The target was a HIT domain-containing protein from Methanobacteriales, a member of the histidine triad family. A nanobody was modelled against a site made of several β-strands, their neighbouring loops and a short stretch of helix.

Target sequence: MIILAPDQRNLGTCVVALKRDEKELSRLKDEEWADFSQLVKKLESAMRKAFNSTHFNWGCLMNSAYQEDPPCPHLHWHFIPRYKNPVEFNGKIFDDPCFGKSTMYNRDPPIKLSSNFKTEIKKHILKYLKLKSGRDDKST

Starting nanobody: QLQLVESGGGLVQAGGSLRLSCTASGSDVYMGWFRQGPGKEREFVANIWPSSMSQYYADSVKGRFTISRDNAKNTLYLQMNSLKSEDTAVYYCAAVSIEGYDKYVWGKGTRVTVSS

Here is the predicted structure of the unmutated complex.
């Protein structure tokens, strides 16, 4: 499951969530690892084509779930496209002021976008994903 | 502020049915059901994903429980059939914003008691 992140300071930032209830990365099934490998290839390619992304950060963190006792994490990855050069999309300029450094050093406020704007982002990404995801074409 | 309100719990005889509801105050929300039996840890029951409408069930409830969602009402349902005493628990609605929150927001729970 690919979900657009609420904060779009790095354009195209997504959360990739496992649909099955699972708490730990080490419990991922072999077929799920294989599926993730294919998703990584397709998602990175789609972002390069959609937005001219330079490279990508991946993280399986789940830190916020451990603020609760008992914790109830749900397995997911953060996917953060990185940009050497600014990109314009839908009338807005997006940049990566921390390019070459961790995004943790970015002190800018989160970029909250309207639902319509986020829909346009999703549509643009999906344009470059559909043929490679093959979800509707796969039997079994 | 995402808020969840469950309803539909109660006392039921074994073999009976109940339908739980959960209304969320937001849209585009991943939603699911968890339960906590007496003296037990909270466990997953079922979830549904908004874009694909894919459904996942714990093995203990497969074939007996059905999750569904009314997107217009932003309401999650759990139809529980063929109830067993082992299904006695507080049932919690849980949600994560589709916008990528890292943790669940929980409802207050609704009690289901299955008597033999």

Numbering is sequential along each chain and follows no antibody scheme. The target's strands presented hydrophobic Met1, Ile3, Val15 and Ala17 alongside His76 and His78. One loop carried the charged run Lys19, Arg20 and Asp21, another carried Glu68, Cys72 and His74, and the helix supplied Ser64 and Gln67.

All structures and outcomes here are predictions, with no affinity measurements behind them. Each trial was built on, and compared with, the best design so far, called the template.

## Trial 1: Asp102Ser

Asp102, in the nanobody's CDR3 loop, lay against target Ser64 and His76 and was changed to serine. Predicted binding was essentially unchanged, and the template kept aspartate. Serine only grazed the surrounding target residues, while binder Tyr30 gained contact with target His74 and binder Ile98 with target Pro6. The carboxylate apparently contributed little on balance.

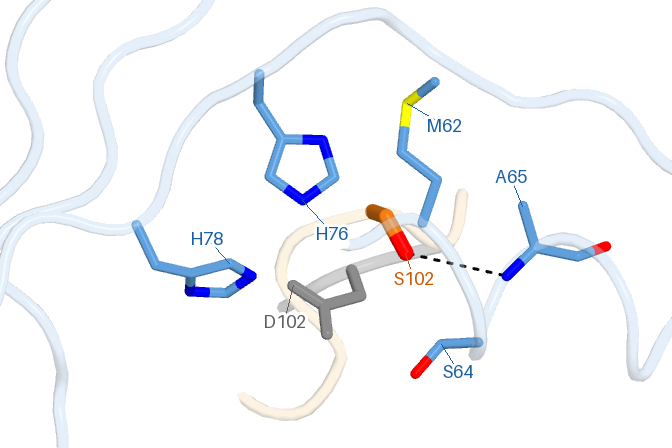
Asp102Ser, with the old side chain in gray, the new one in orange, and target Met62, Ser64, Ala65, His76 and His78 in blue. Throughout, dashed lines are the polar contacts of just the one model drawn; some don't hold up in repeat predictions, and the text doesn't count them.

## Trial 2: Trp49Phe and Gly100Tyr

Trp49 in CDR2 became phenylalanine, and Gly100 in CDR3 became tyrosine. The tryptophan had covered target Met1, Ala17 and Lys19 and hydrogen-bonded to the Lys19 backbone; the glycine had no consistent partner. Predicted binding was weaker, and both changes were dropped. The variant could not be placed reliably on the target. Losing the indole or crowding the glycine position could each have been responsible.

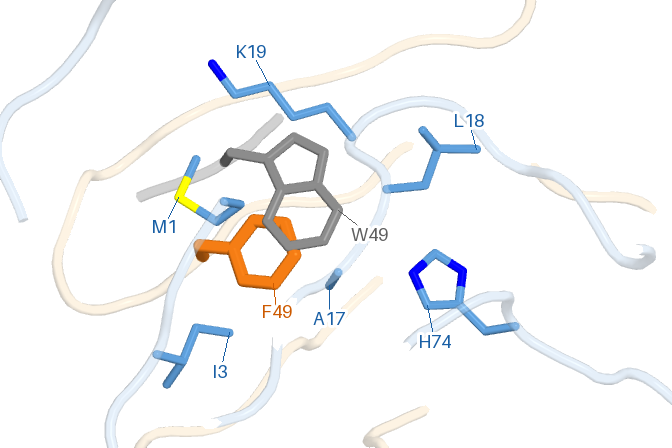
Trp49Phe beside target Met1, Ile3, Ala17, Leu18, Lys19 and His74.

## Trial 3: Ser52Asp

Ser52 in CDR2, which only brushed target Lys19, was changed to aspartate. The result was a large predicted gain, and the variant became the template. Asp52 formed a salt bridge with Lys19. The nanobody already held that lysine along its side chain and backbone, so pairing its positive charge probably completed the grip.

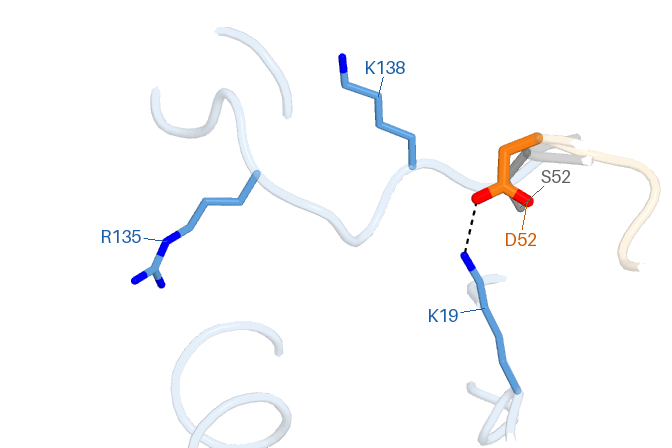
Ser52Asp with target Lys19, Arg135 and Lys138.

## Trial 4: Tyr56Glu

Glutamate replaced Tyr56, which sat at the end of CDR2 against target Lys19 and Arg20. The predicted effect was strongly negative, and tyrosine stayed. No dependable binding mode emerged. Although an acid might seem suited to basic neighbours, the ring probably gave their long aliphatic stems a surface that glutamate could not supply.

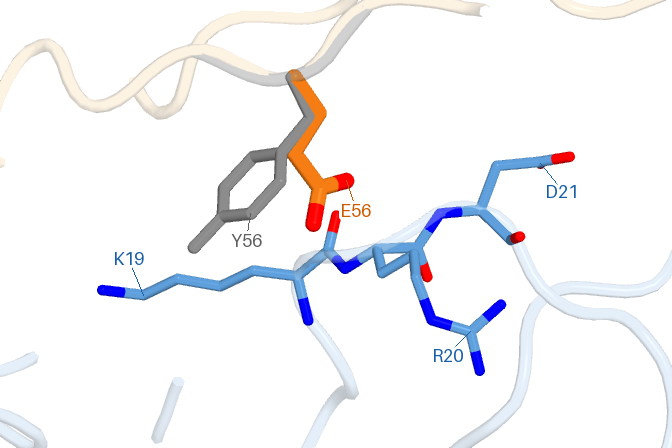
Tyr56Glu laid onto the earlier design's pose, with target Lys19, Arg20 and Asp21.

## Trial 5: Trp49Tyr

Binder Trp49, spanning target Met1, Ala17 and Lys19, was changed to tyrosine. This was predicted to destabilize the complex greatly, so the template stood. The pose was too uncertain to read contacts from. Like phenylalanine, tyrosine is aromatic but lacks the indole's breadth and its NH, the likely donor to the Lys19 backbone.

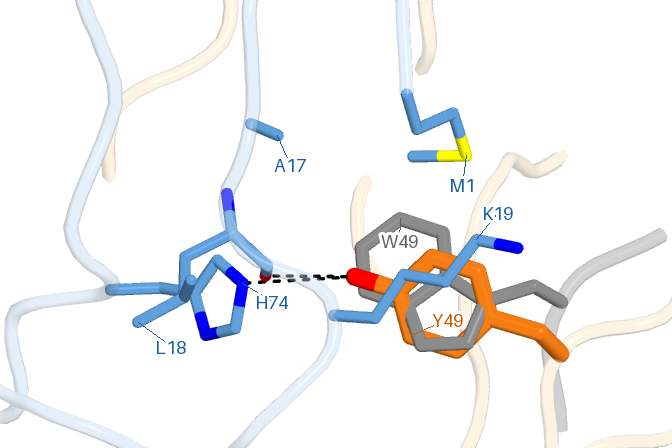
Trp49Tyr among target Met1, Ala17, Leu18, Lys19 and His74.

## Trial 6: Val29Leu

Val29 in CDR1 had no lasting contact with the target and was lengthened to leucine. Predicted binding was stronger, and Leu29 entered the template. It reached target Ile3, suggesting that the extra carbon closed a hydrophobic gap. Elsewhere, binder Glu99 gained a salt bridge to target Lys112, and binder Tyr101 lost contact with target His76.

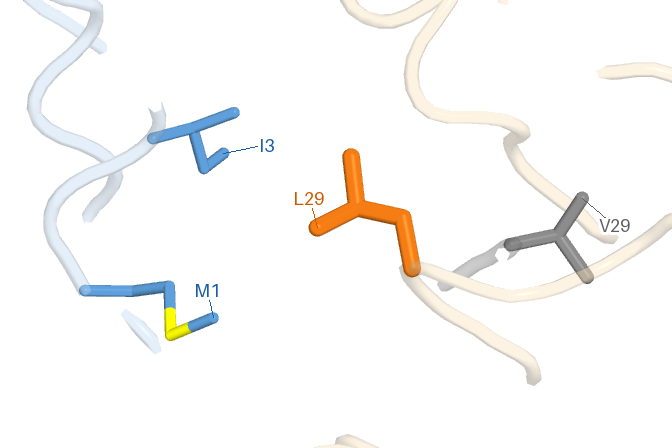
Val29Leu near target Met1 and Ile3.

## Trial 7: Ser54Phe

Ser54 in CDR2, in marginal contact with target Lys19 in this template, became phenylalanine. A large predicted loss followed, and serine was retained. The ring did rest against Lys19, and binder Tyr30 met target His74, but the bridge from binder Glu99 to target Lys112 disappeared. A bulky, nonpolar group may have disturbed the polar surroundings of Lys19, though the contacts alone did not explain so large an effect.

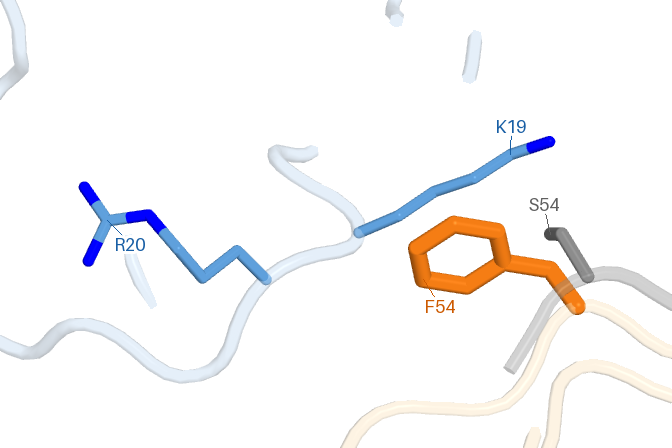
Ser54Phe next to target Lys19 and Arg20.

## Trial 8: Glu99Met and Tyr101Ser

In CDR3, Glu99 became methionine and Tyr101 became serine. The glutamate had touched target Pro6 and paired with Lys112 and Lys118, while the tyrosine lay against target Pro6, Val15 and His78. The predicted effect was negative, and neither change was kept.

Met99 merely skimmed Pro6, and Ser101 found no regular partner. Binder Asp102 switched its hydrogen bond from target Ser64 to His78, and binder Tyr30 and Ser51 picked up target His74 and Met1, respectively. The lost salt bridges, the lost ring or both could account for the outcome.

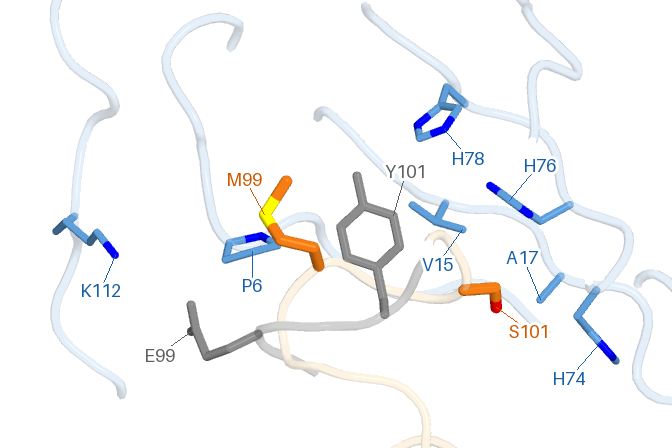
Tyr101Ser and Glu99Met with target Pro6, Val15, Ala17, His74, His76, His78 and Lys112.

## Trial 9: Tyr30Gly

Tyr30 in CDR1, lightly touching target Asp21 and His74, was changed to glycine. Predicted binding weakened, and the template kept tyrosine. Gly30 made no persistent contact, although new ones appeared between binder Ser51 and target Met1, binder Lys103 and target Ala65, and binder Tyr104 and target Asp21. These did not explain the loss; perhaps the ring supported neighbouring side chains, or glycine loosened the loop.

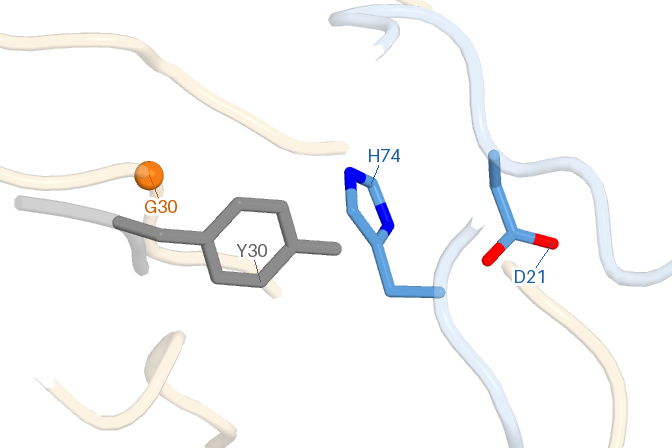
Tyr30Gly beside target Asp21 and His74.

## Trial 10: Ser54Arg and Ile98Leu

Arginine replaced binder Ser54, at the fringe of target Lys19, and leucine replaced Ile98 in CDR3, which grazed target Ile3, Leu4 and Pro6. Predicted binding was much weaker, and the pair was discarded.

Arg54 engaged nothing consistently, while Leu98 settled against Ile3. Binder Tyr101 traded target Pro6 and His78 for Ile3 and His76, binder Ser51 reached target Met1, and binder Glu99 lost target Lys112. A positive charge near Lys19 was a plausible cause, but could not be separated from the rearranged CDR3 contacts.

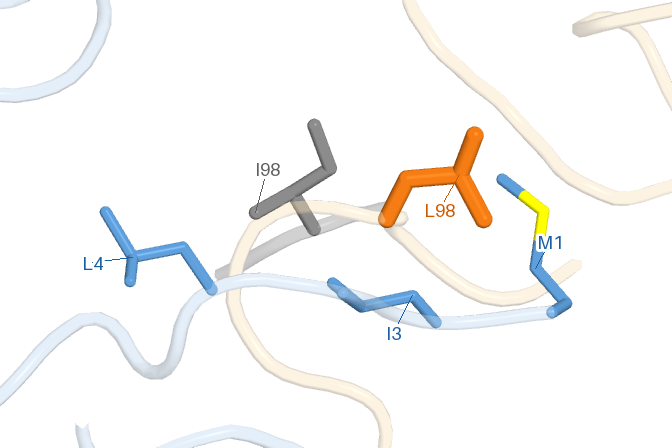
Ile98Leu with target Met1, Ile3 and Leu4.

## Trial 11: Asp52Gln and Ser54Arg

Binder Asp52, the salt-bridge partner of target Lys19, became glutamine, while Ser54, just touching the same lysine, became arginine. Together they were predicted to destabilize the complex severely, leaving the template as it was. No reliable pose was obtained. Removing a negative charge and adding a positive one probably made CDR2 a poor match for the lysine, though each change's share was unknown.

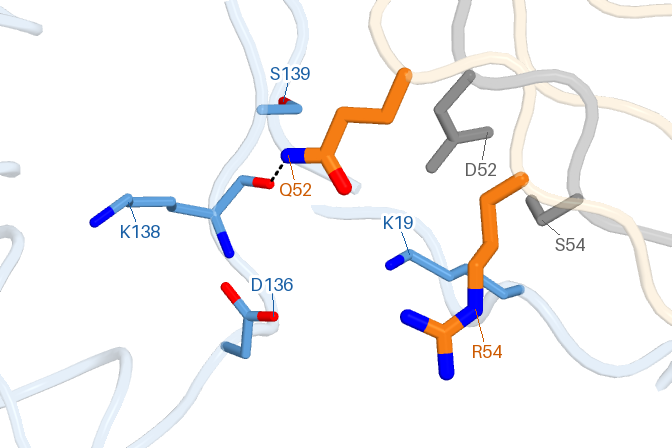
Asp52Gln and Ser54Arg with target Lys19, Asp136, Lys138 and Ser139.

## Trial 12: Tyr56Asp and Tyr101His

Binder Tyr56, resting on target Lys19 and Arg20, became aspartate, and binder Tyr101, against target Pro6, Val15 and His78, became histidine. The predicted loss was large, and both tyrosines stayed. The variant's placement was uncertain. The result agreed with trial 4, where an acid at position 56 was damaging alone, so it said little about His101.

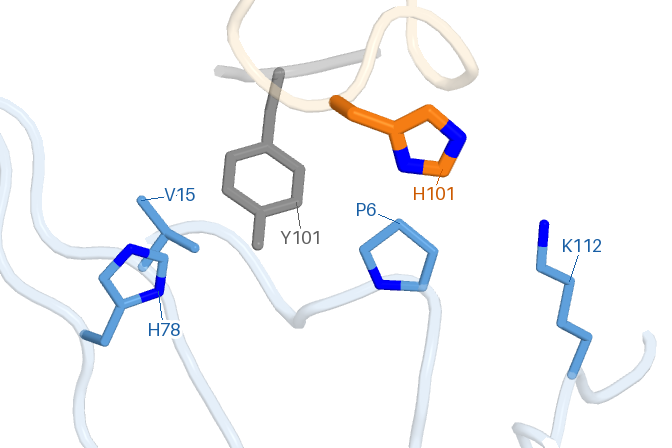
Tyr101His laid onto the earlier design's pose, with target Pro6, Val15, His78 and Lys112.

## Trial 13: Val96Ala and Asp102Met

In CDR3, Val96, which had no stable target contact, became alanine, and Asp102, then hydrogen-bonded to target Ser64, became methionine. The predicted effect was positive, and both changes joined the template.

Met102 nestled against target Ala17, His74 and His76, while Ala96 still had no regular partner. Binder Ile98 gained target Ile3 and Val15, and binder Tyr30 gained target His74, although binder Glu99 lost its bridge to target Lys112. Since serine at 102 had been neutral, added nonpolar packing seemed a likelier explanation than removal of the charge. An indirect contribution from Ala96 could not be excluded.

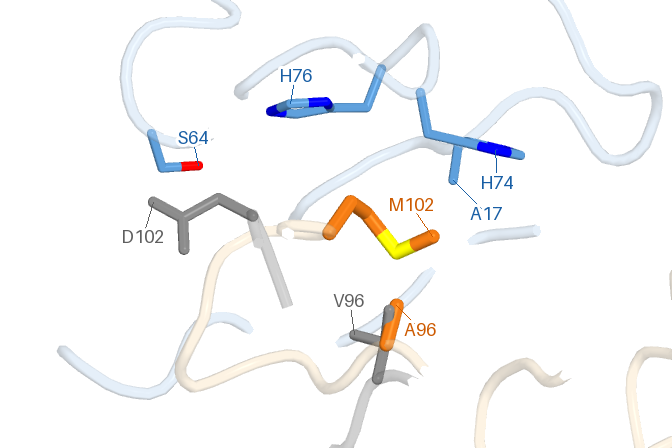
Asp102Met and Val96Ala with target Ala17, Ser64, His74 and His76.

## Trial 14: Asp52Ala

Binder Asp52, still paired with target Lys19, was changed to alanine. Predicted binding became far weaker, and aspartate was retained. Ala52 had no sustained contact with the target, and nothing else was gained or lost, which pointed to the missing salt bridge.

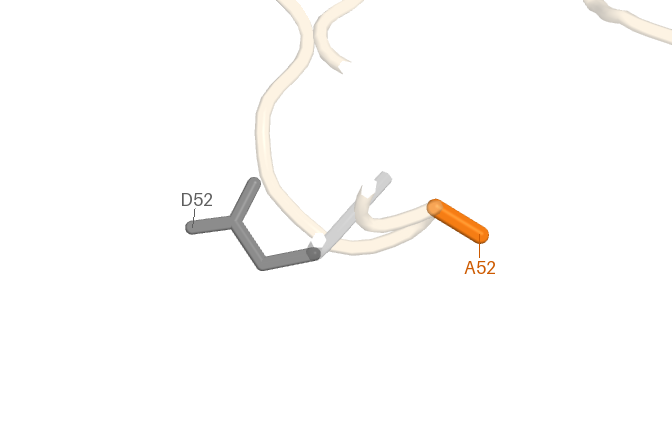
Asp52Ala, with the old binder laid onto the new pose and no target residue close enough to be drawn.

## Trial 15: Asn47Gln

Asn47, at the start of CDR2, hydrogen-bonded to the backbone of target Lys19 and was extended to glutamine. This brought a predicted loss, and the change was set aside. Gln47 bonded to the backbone at target Lys19 and Asp21, but binder Trp49 lost contact with target Ala17. The longer amide may have won its extra bond at the cost of the tryptophan's fit.

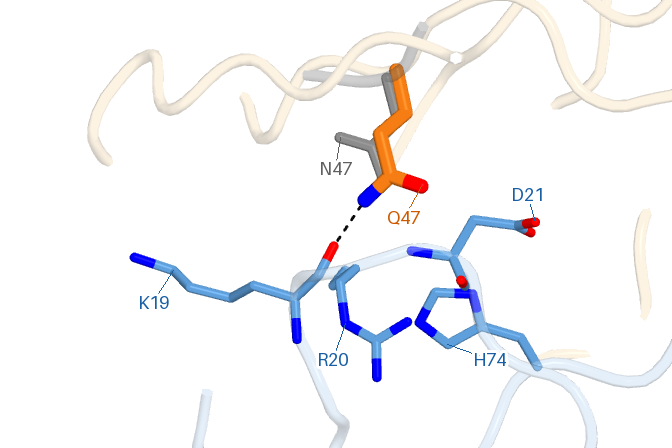
Asn47Gln near target Lys19, Arg20, Asp21 and His74.

## Trial 16: Asp52Ser

Binder Asp52, salt-bridged to target Lys19, was returned to serine. The predicted effect was strongly negative, so the template kept aspartate. Ser52 held no steady contact, and a new one between binder Glu99 and target Pro6 evidently did not compensate. Mirroring trial 3, this suggested that a hydroxyl could not stand in for the charge.

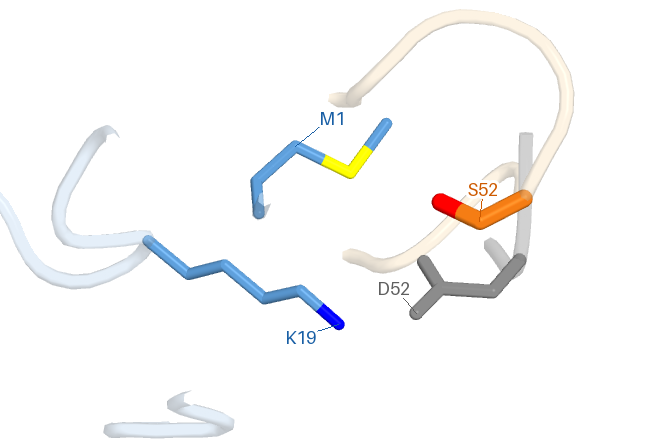
Asp52Ser with target Met1 and Lys19.

## The resulting design

The best design was the template from trial 13, carrying Val29Leu, Ser52Asp, Val96Ala and Asp102Met. Its predicted binding was far stronger than that of the starting nanobody, and its interface was modelled with confidence.

Final nanobody: QLQLVESGGGLVQAGGSLRLSCTASGSDLYMGWFRQGPGKEREFVANIWPSDMSQYYADSVKGRFTISRDNAKNTLYLQMNSLKSEDTAVYYCAAASIEGYMKYVWGKGTRVTVSS

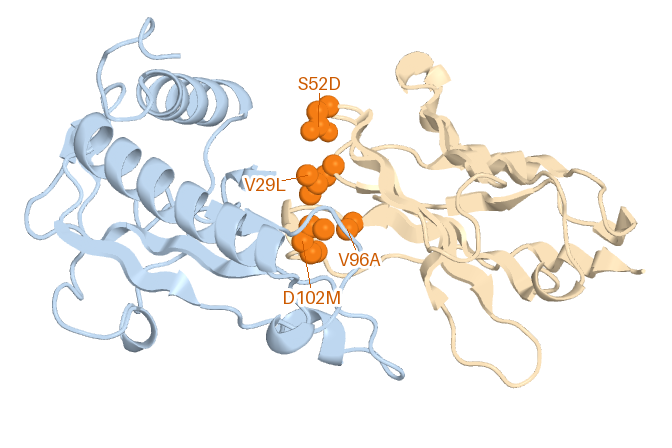
The whole final complex, with the target in pale blue, the binder in pale orange, and side chains that differ from the start as orange spheres.

## What the predictions favored

Above all, the predictions favored a close fit around target Lys19. On the binder, that meant Asp52 for the lysine's charge, Trp49 and Tyr56 along its side chain, Asn47 and Trp49 bonding to its backbone, and a small, polar Ser54 alongside.

They also favored hydrophobic side chains over the target's strands: binder Leu29 on Ile3 and, with evidence only from paired changes, binder Met102 against Ala17, His74 and His76, and binder Ile98 and Tyr101 around Val15 and nearby Pro6. Binder Phe34, Tyr104 and Trp106 surrounded target Cys72, binder Phe44 met target Asp21, and binder Lys103 paired with target Glu68, but those positions were never varied.

The changes to avoid, by these predictions, were a neutral residue at binder position 52, a smaller ring at 49, an acid at 56, bulk at 54, a longer amide at 47 and glycine at 30. Around target Lys19, an added contact was not enough: the favored side chains matched the site in both size and chemistry.